User: Which part of the target does the binder cover, and what is it made of?

Advisor: It covers one face of a sheet, plus the loops beside it. The strands supply a mostly greasy floor, with the target's Leu23, Phe25, Val34, Ala35, Ile36, Leu38, Ile44, Val50 and Ile52. His45 and Gln46 add polar groups among them. Around the edge lie the loop residues Arg19, Gly48, Asp49, Arg75, Phe76 and Phe77, so both charge and exposed aromatic rings are within reach.

User: The target is a bacterial NlpC/P60 family protein, possibly one domain of a longer chain, and the binder is a nanobody. Both are numbered sequentially along the chains shown here.

Target sequence: MQAVEGAKVDYKDDFSNVRPGDLLFFGEKKISHVAISLGGKDYIHQSGDVHINSFDPNTQNYNEKNHKKLKAVRRFF
Starting nanobody: QVQLVESGGGLVQPGRSLRLSCAASGYTLSGEPMAWYRQAPGKQRELVASIFGKGFTYYADSVKGRFTISRDNGKNTVYLQMNSLKPEDTAVYYCNVQLPGYWGQGTQVTVSS

Computed backbone of the complex, before any changes:
């Protein structure tokens, strides 16, 4: 069982539906980067080093580049 | 070609330990973020633990202090050491490589008297 399609998560503007373990897919023309949600707006990923970033623009760990590239949030059952 | 195979599951009593293995073939795990997820009957699949290329680890609150994720790059294998098992840990456990999105078939862990 190689590929399991995840359910689309409607993360809205506030990310209230996003749960820890949901996968975040980033890219422009194609998906080039994946992160693991820590719930809500917080996520962990490896981009060179390991980072914990946020989609909340009022936080020190906000990453605008990643926020603009977010294409999908998927949850696997 | 790419396969992830979980093993090490079983039926155990509460308080006991199990060690799960995730062996990869057709894909080199070194440097890649890897995670263990679990799915209990009737529930959504949830994150248990993650390990990153430099050995940084993350654990869900429900398993922190009891579970340890580790990697053996020479064997192309990721492990999950599960200590002090509880009935609430009963689930199918899956390993995952996020990009390009490979999952194993899962291994059943049952914690019951």
């Amino acid at each position: 069982m190689q590929a399991v399609e995840g359910a689309k998560v409607d993360y809205k503007d506030d990310f209230s539906n996003v749960r820890p373990g949901d996968l975040l897919f980033f890219g422009e023309k194609k998906i080039s980067h994946v992160a693991i949600s820590l719930g809500g707006k917080d996520y962990i990923h490896q981009s060179g080093d390991v980072h914990i970033n946020s989609f909340d623009p009022n936080t020190q760990n906000y990453n605008e580049k990643n926020h603009k590239k977010l294409k999908a949030v998927r949850r696997f059952f | 070609q790419v396969q992830l195979v979980e093993s090490g599951g079983g039926l155990v009593q509460p308080g006991r330990s199990l060690r799960l293995s995730c062996a990869a073939s057709g894909y080199t795990l070194s440097g890649e973020p890897m995670a263990w997820y679990r799915q209990a009957p009737g529930k959504q699949r949830e994150l248990v633990a993650s390990i990153f290329g430099k050995g940084f680890t993350y654990y869900a609150d429900s398993v922190k202090g009891r579970f340890t994720i580790s990697r053996d790059n020479g064997k192309n294998t990721v492990y999950l050491q599960m200590n002090s098992l509880k009935p609430e840990d009963t689930a199918v456990y899956y390993c995952n490589v996020q990009l390009p999105g490979y999952w194993g078939q899962g291994t059943q862990v049952t914690v019951s008297s």

What do the comparisons rest on?

Advisor: On computation alone. Structures are modelled, and each shift in binding is read from how a structure prediction model scores the interface, not from an experiment. Whether any of these nanobodies really binds is unknown. For the starting design, the first baseline, the model finds no placement it trusts, so its contacts can't be read.

User: Start with CDR1. What about alanine in place of Pro33?

Advisor: With no trusted placement, there is no reliable contact to assign to Pro33. The variant is predicted to bind worse, so the starting design remains the baseline. Alanine's own contacts are equally unclear. One possible reason is that alanine gives up most of proline's bulky, rigid ring.

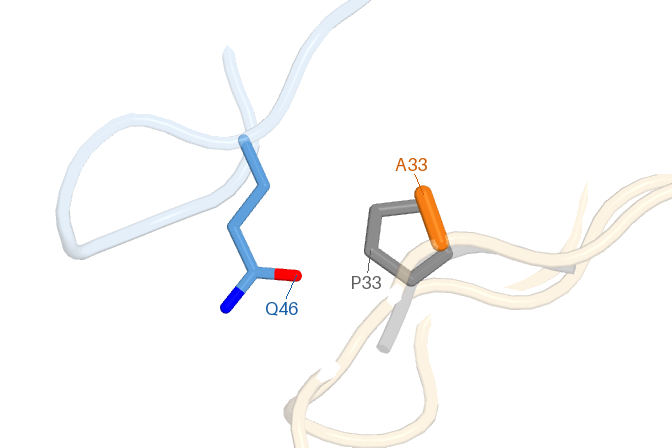
Alanine in place of the nanobody's Pro33, near the target's Gln46; the old side chain is gray, the new one orange and the target blue. Here and below, any dashes link polar atoms that lie close in one sampled model; the discussion ignores those that don't recur across predictions.

User: Next, two mutations together: glycine in place of Phe52 in CDR2, and isoleucine in place of Asn96 in CDR3.

Advisor: Neither original residue has a contact that can be trusted yet. The pair is predicted to bind worse, and the baseline stays put. The new residues can't be placed with confidence either. Glycine does remove a whole aromatic side chain from position 52, which may hurt, but the two mutations came together and the result can't be assigned to either.

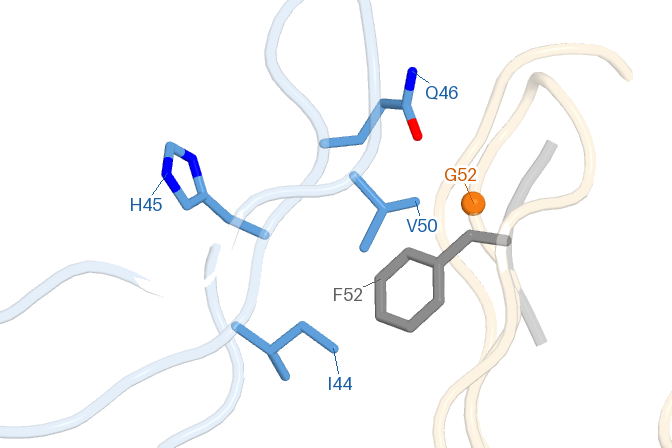
Glycine in place of Phe52, from the variant that also changes Asn96, with the target's Ile44, His45, Gln46 and Val50.

User: And methionine in place of Phe52, on its own?

Advisor: Phe52 is still without a readable contact in this baseline. Again the variant is predicted to bind worse, and it is not carried forward. Methionine is greasy but has no ring, so the loss of aromaticity is a plausible cause. The model shows no dependable contacts to confirm it.

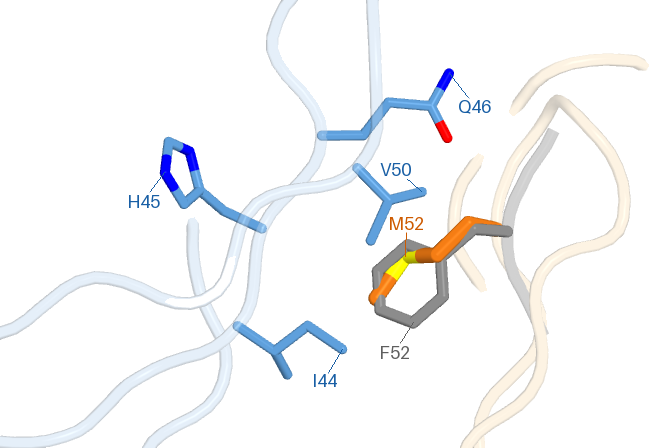
Methionine in place of Phe52, with the target's Ile44, His45, Gln46 and Val50.

User: Now tryptophan in place of Phe52, together with isoleucine in place of its neighbor Gly53.

Advisor: Both sit in CDR2, and what the old pair touches is unknown. This variant is predicted to bind better and becomes the new baseline. It also brings a readable interface. Trp52 lies against the target's Ile36, Ile44, His45, Gln46 and Val50, while Ile53 contacts Gln46 and Asp49 and hydrogen-bonds to Gln46 through its backbone. The likely gain is the larger greasy surface the two side chains offer, though their shares can't be separated here.

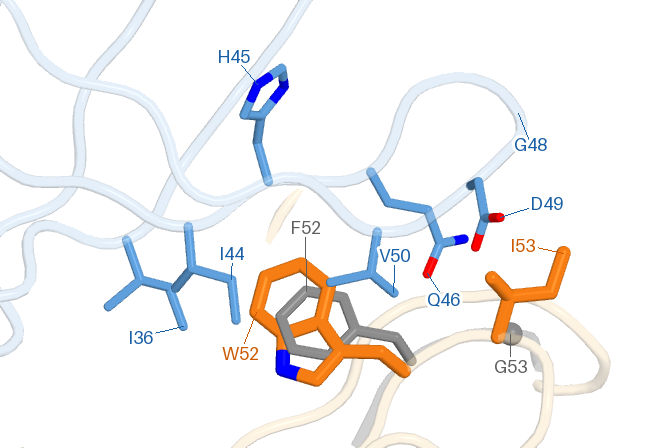
Tryptophan in place of Phe52 and isoleucine in place of Gly53, with the target's Ile36, Ile44, His45, Gln46, Gly48, Asp49 and Val50.

User: From that baseline, how does leucine in place of Tyr58 do?

Advisor: Tyr58, toward the end of CDR2, rests on the target's Leu38. The variant is predicted to bind better, so leucine is kept. Leu58 now touches Ile44 instead of Leu38. The contact count hardly argues for either residue, but a compact, wholly greasy side chain may suit this aliphatic spot better than a ring carrying a hydroxyl.

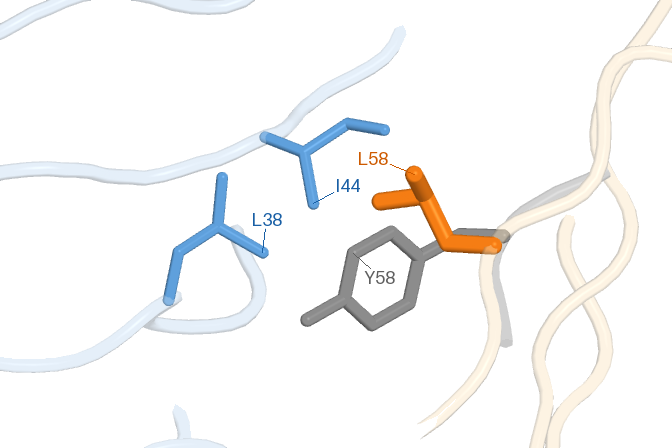
Leucine in place of Tyr58, with the target's Leu38 and Ile44.

User: Over to CDR3: glycine in place of Gln98.

Advisor: Gln98 lies against the target's Val34 and Ile36. Removing its side chain is predicted to improve binding by a large margin, and this variant takes over as the baseline. Gly98 itself makes no lasting contact. Elsewhere, the nanobody's Leu99 gains Ile36, Leu58 gains Leu38 and Ile53 gains Gly48, while Gln39 loses Phe77 and Gln44 loses Arg75. A fair inference is that a polar amide was poorly matched to this greasy strand, and that its removal lets Leu99 cover Ile36.

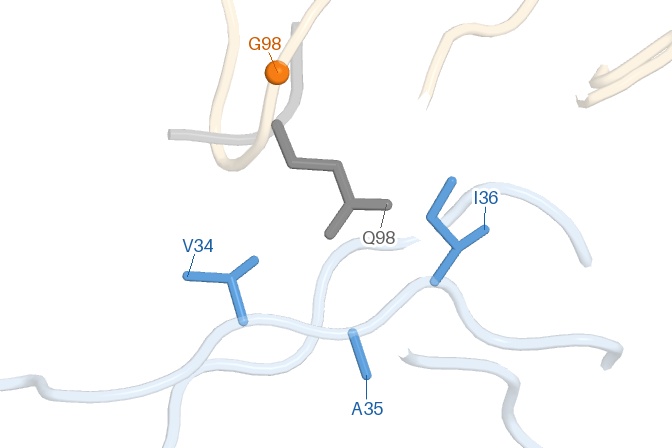
Glycine in place of Gln98, with the target's Val34, Ala35 and Ile36.

User: Back to CDR2, with asparagine in place of Phe56.

Advisor: Phe56 packs against the target's Ile44 and Val50. Asparagine is predicted to bind far worse here, so phenylalanine stays in the baseline. Asn56 keeps Val50 but loses Ile44, and neighboring Ile53 lets go of Gly48 and Asp49. The probable problem is a polar side chain set against aliphatic ones.

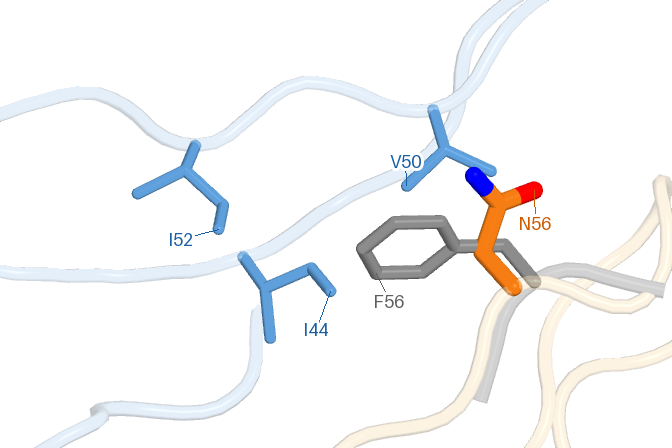
Asparagine in place of Phe56, with the target's Ile44, Val50 and Ile52.

User: What does phenylalanine in place of Tyr102 do, near the end of CDR3?

Advisor: Tyr102 has no steady contact with the target. Predicted binding is essentially unchanged, and the baseline is kept. Phe102 doesn't reach the target either, which fits the flat result: the mutation only removes a hydroxyl that the target doesn't appear to use.

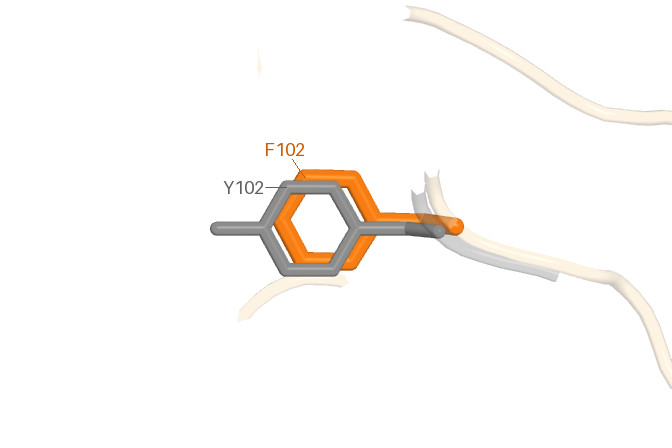
Phenylalanine in place of Tyr102, with no target residue close enough to be drawn.

User: And isoleucine in place of Lys54?

Advisor: Lys54, in CDR2, forms a salt bridge with the target's Asp49. Take it away and the variant is predicted to bind far worse; the baseline keeps its lysine. The model no longer places the variant with confidence, so Ile54's contacts can't be read. Isoleucine has no charge to offer Asp49, and that is the likeliest reason.

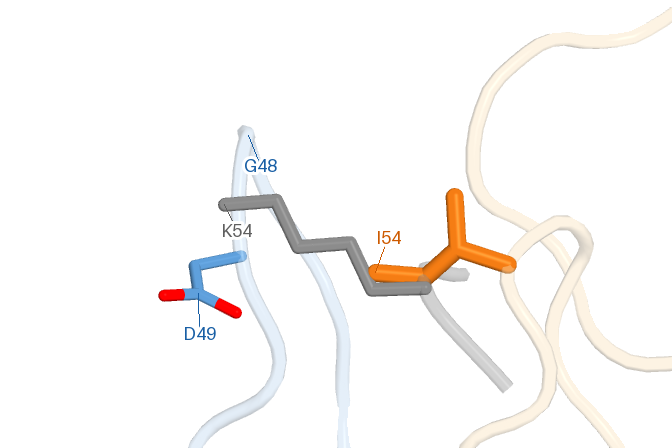
Isoleucine in place of Lys54, laid onto the earlier design's pose, with the target's Gly48 and Asp49.

User: Try two at once: valine in place of Phe56, and phenylalanine in place of Tyr102.

Advisor: In the baseline, Phe56 covers the target's Ile44 and Val50, and Tyr102 touches nothing steadily. The double variant is predicted to bind about as well as the baseline, which is retained. Val56 holds on to Val50 but not Ile44, Ile53 loses Gly48, and Phe102 remains out of contact. Since the Tyr102 mutation alone also makes little difference, valine looks tolerable at position 56, perhaps because it is still greasy.

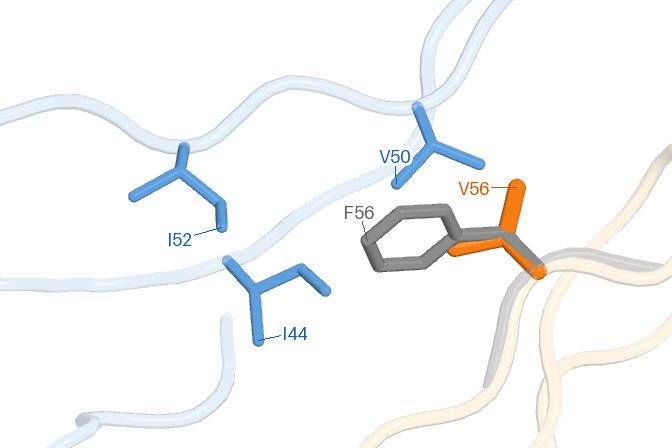
Valine in place of Phe56, from the variant that also changes Tyr102, with the target's Ile44, Val50 and Ile52.

User: Position 58 again, now with phenylalanine in place of Leu58.

Advisor: Leu58 touches both Leu38 and Ile44 of the target. Phenylalanine is predicted to bind worse, leaving the baseline as it was. Phe58 stays on Leu38 but gives up Ile44. Away from the site of the mutation, the nanobody's Arg45 no longer packs on Phe77, nor Ile53 on Gly48. As with the earlier tyrosine, a bulky ring seems to fit less well here than leucine.

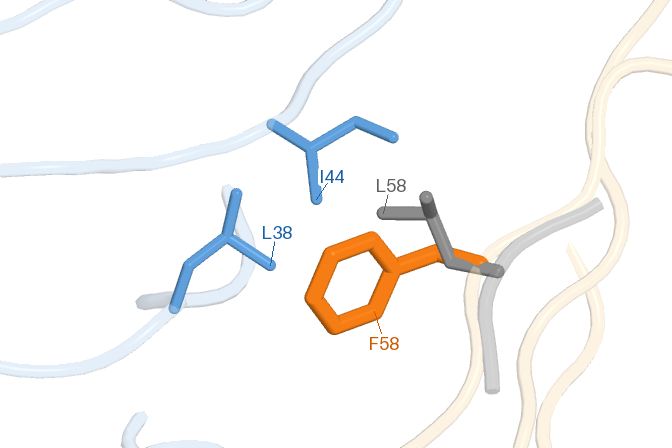
Phenylalanine in place of Leu58, with the target's Leu38 and Ile44.

User: How about phenylalanine in place of Trp52?

Advisor: Trp52 spans the target's Ile36, Ile44, His45, Gln46 and Val50. The variant is predicted to bind far worse, so tryptophan stays. Phe52 reaches Ile44, Gln46 and Val50 but not Ile36 or His45. Ile53 also loses Gly48, and Leu58 loses Leu38. The simplest reading is size: the smaller ring covers less of the patch.

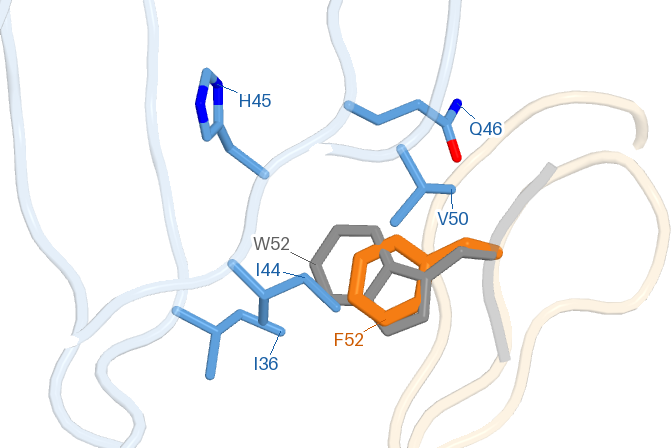
Phenylalanine in place of Trp52, with the target's Ile36, Ile44, His45, Gln46 and Val50.

User: Return to CDR1, with threonine in place of Pro33.

Advisor: In this baseline Pro33 can be seen packing on the target's Gln46. Threonine is predicted to bind worse, and proline is kept. Thr33 does form a hydrogen bond to Gln46, so a polar link evidently doesn't make up for the change. Threonine, like alanine before it, lacks proline's rigid ring, which may be what matters.

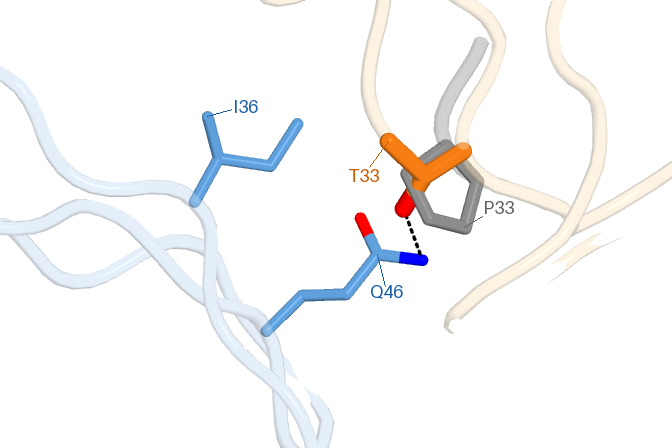
Threonine in place of Pro33, with the target's Ile36 and Gln46.

User: In CDR3, consider aspartate in place of Pro100.

Advisor: Pro100 sits on the target's Phe25. With aspartate the variant is predicted to bind far worse, and the baseline doesn't change. Asp100 leaves Phe25 and only grazes Leu23 and Phe76. Leu99 picks up Ala35, but Arg45 loses its hydrogen bond to the backbone of Phe77, and Ile53 loses Gly48. A negative charge is a poor match for such greasy surroundings.

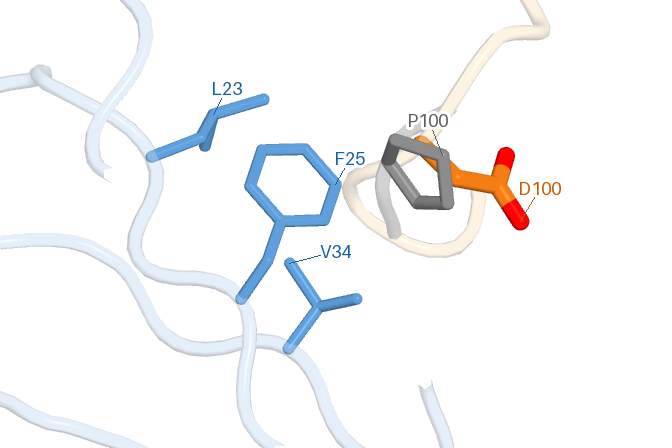
Aspartate in place of Pro100, with the target's Leu23, Phe25 and Val34.

User: And histidine in place of Pro100?

Advisor: The starting contact is the same, Pro100 against the target's Phe25. This variant, too, is predicted to bind far worse, and proline remains. His100 has only a glancing contact with Leu23, though Leu99 again gains Ala35. Histidine has a ring, but a polar one, which probably suits this greasy pocket less well than proline.

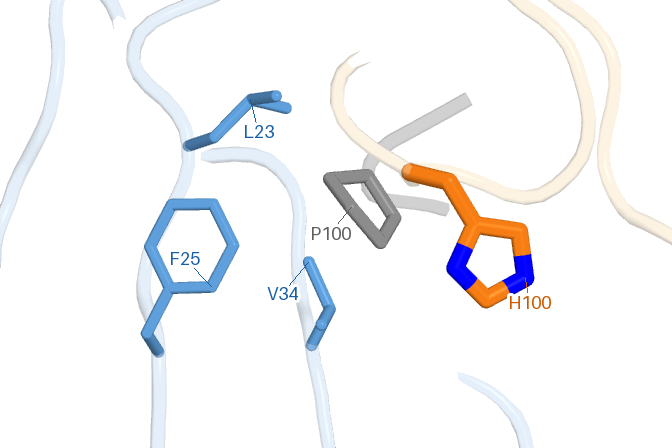
Histidine in place of Pro100, with the target's Leu23, Phe25 and Val34.

User: What of tyrosine in place of Trp52?

Advisor: Trp52 still makes its five contacts, with Ile36, Ile44, His45, Gln46 and Val50 of the target. Tyrosine is predicted to bind far worse and is not adopted. Tyr52 keeps only Ile44 and Val50. Gln39 gains Phe77, but Arg45 loses its hydrogen bond to that residue's backbone, Ile53 loses Gly48 and Leu99 loses Ile36. Like phenylalanine, tyrosine is probably too small to cover what tryptophan covers.

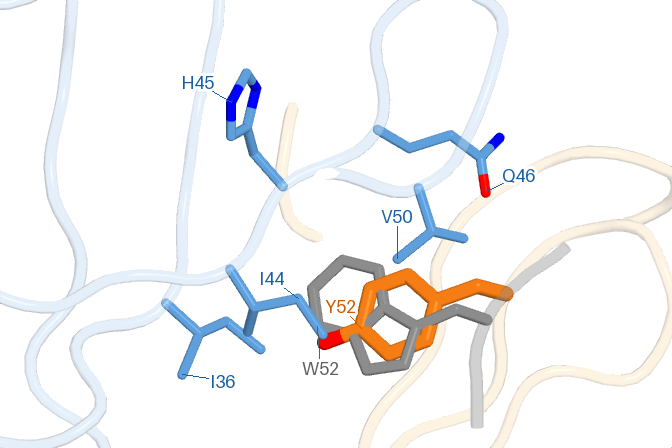
Tyrosine in place of Trp52, with the target's Ile36, Ile44, His45, Gln46 and Val50.

User: Then a pair: phenylalanine in place of Trp52 and proline in place of Ile53.

Advisor: Beside Trp52 and its broad patch, Ile53 packs on the target's Gln46, Gly48 and Asp49 and adds a backbone hydrogen bond to Gln46. The pair is predicted to bind far worse, so both originals stay. No placement is reliable enough to show new contacts. The phenylalanine mutation alone is already far worse, so what proline adds can't be told.

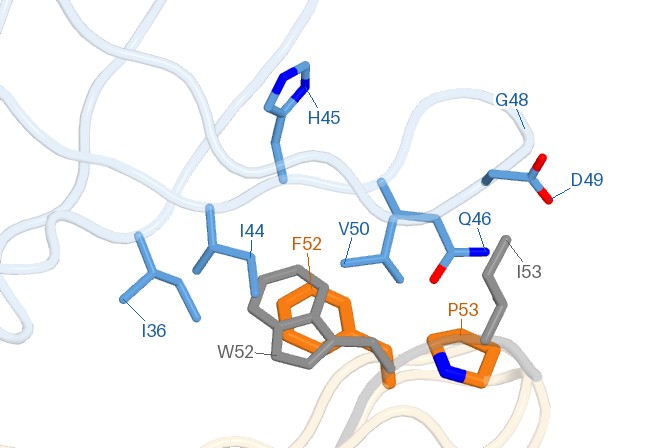
Phenylalanine in place of Trp52 and proline in place of Ile53, with the target's Ile36, Ile44, His45, Gln46, Gly48, Asp49 and Val50.

User: And tryptophan in place of Phe56?

Advisor: Phe56 bridges the target's Ile44 and Val50. The larger ring is predicted to bind worse, and the baseline stands. Trp56 keeps Val50 and drops Ile44, while Ile53 loses Gly48. Valine makes the same trade at little predicted cost, so the lost contacts don't explain this; tryptophan's extra bulk may.

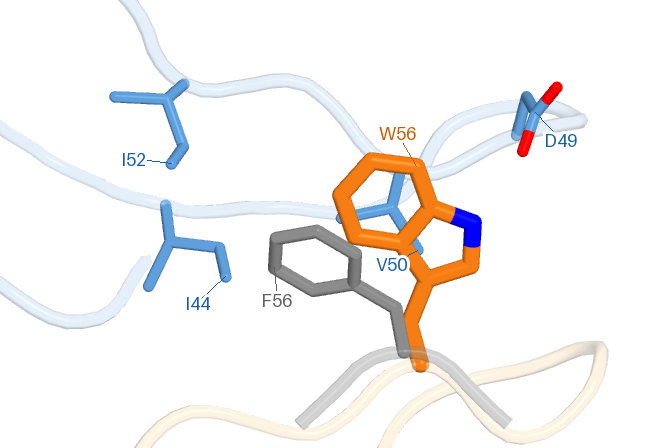
Tryptophan in place of Phe56, with the target's Ile44, Asp49, Val50 and Ile52.

User: Which design comes out best overall?

Advisor: The baseline set by glycine at position 98. It differs from the start by Trp52, Ile53, Leu58 and Gly98, and is predicted to bind far better, with moderate confidence in the modelled interface.

Best design: QVQLVESGGGLVQPGRSLRLSCAASGYTLSGEPMAWYRQAPGKQRELVASIWIKGFTLYADSVKGRFTISRDNGKNTVYLQMNSLKPEDTAVYYCNVGLPGYWGQGTQVTVSS

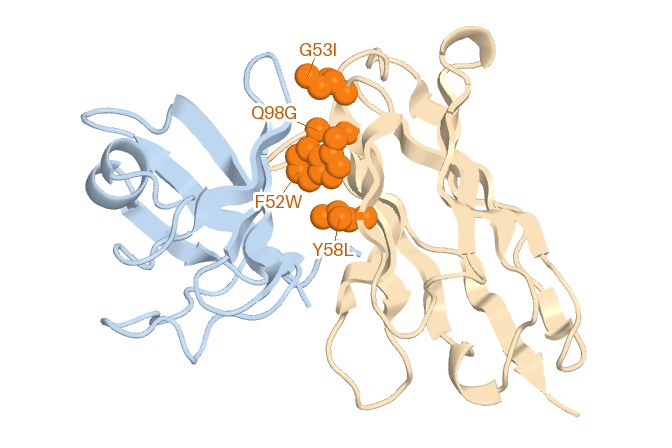
The whole complex, target in pale blue and nanobody in pale orange, with the side chains that differ from the start shown as orange spheres.

User: So what does this target want from a binder?

Advisor: The predictions favor a greasy CDR2 anchored by one large aromatic. Position 52 wants tryptophan, over the target's Ile36, Ile44, His45, Gln46 and Val50; phenylalanine and tyrosine both fall well short. Isoleucine at 53 looks useful beside it, but it arrived with Trp52 and was never tested alone. Position 54 wants a positive charge facing Asp49, judging by the single replacement tried.

Position 56 wants a greasy side chain of moderate size: phenylalanine serves, valine seems to, asparagine is too polar and tryptophan probably too big. At 58, leucine is favored over either aromatic ring.

In CDR3, a bare glycine at 98 is favored over glutamine, leaving Leu99 to cover Val34 and Ile36. Proline at 100 suits Phe25, where polar or charged replacements fare badly. Proline at 33, beside Gln46, is favored over alanine and threonine. Position 102 matters little. Above all, avoid polar side chains against the greasy strands, and keep charge for the rim, where Asp49 can answer it.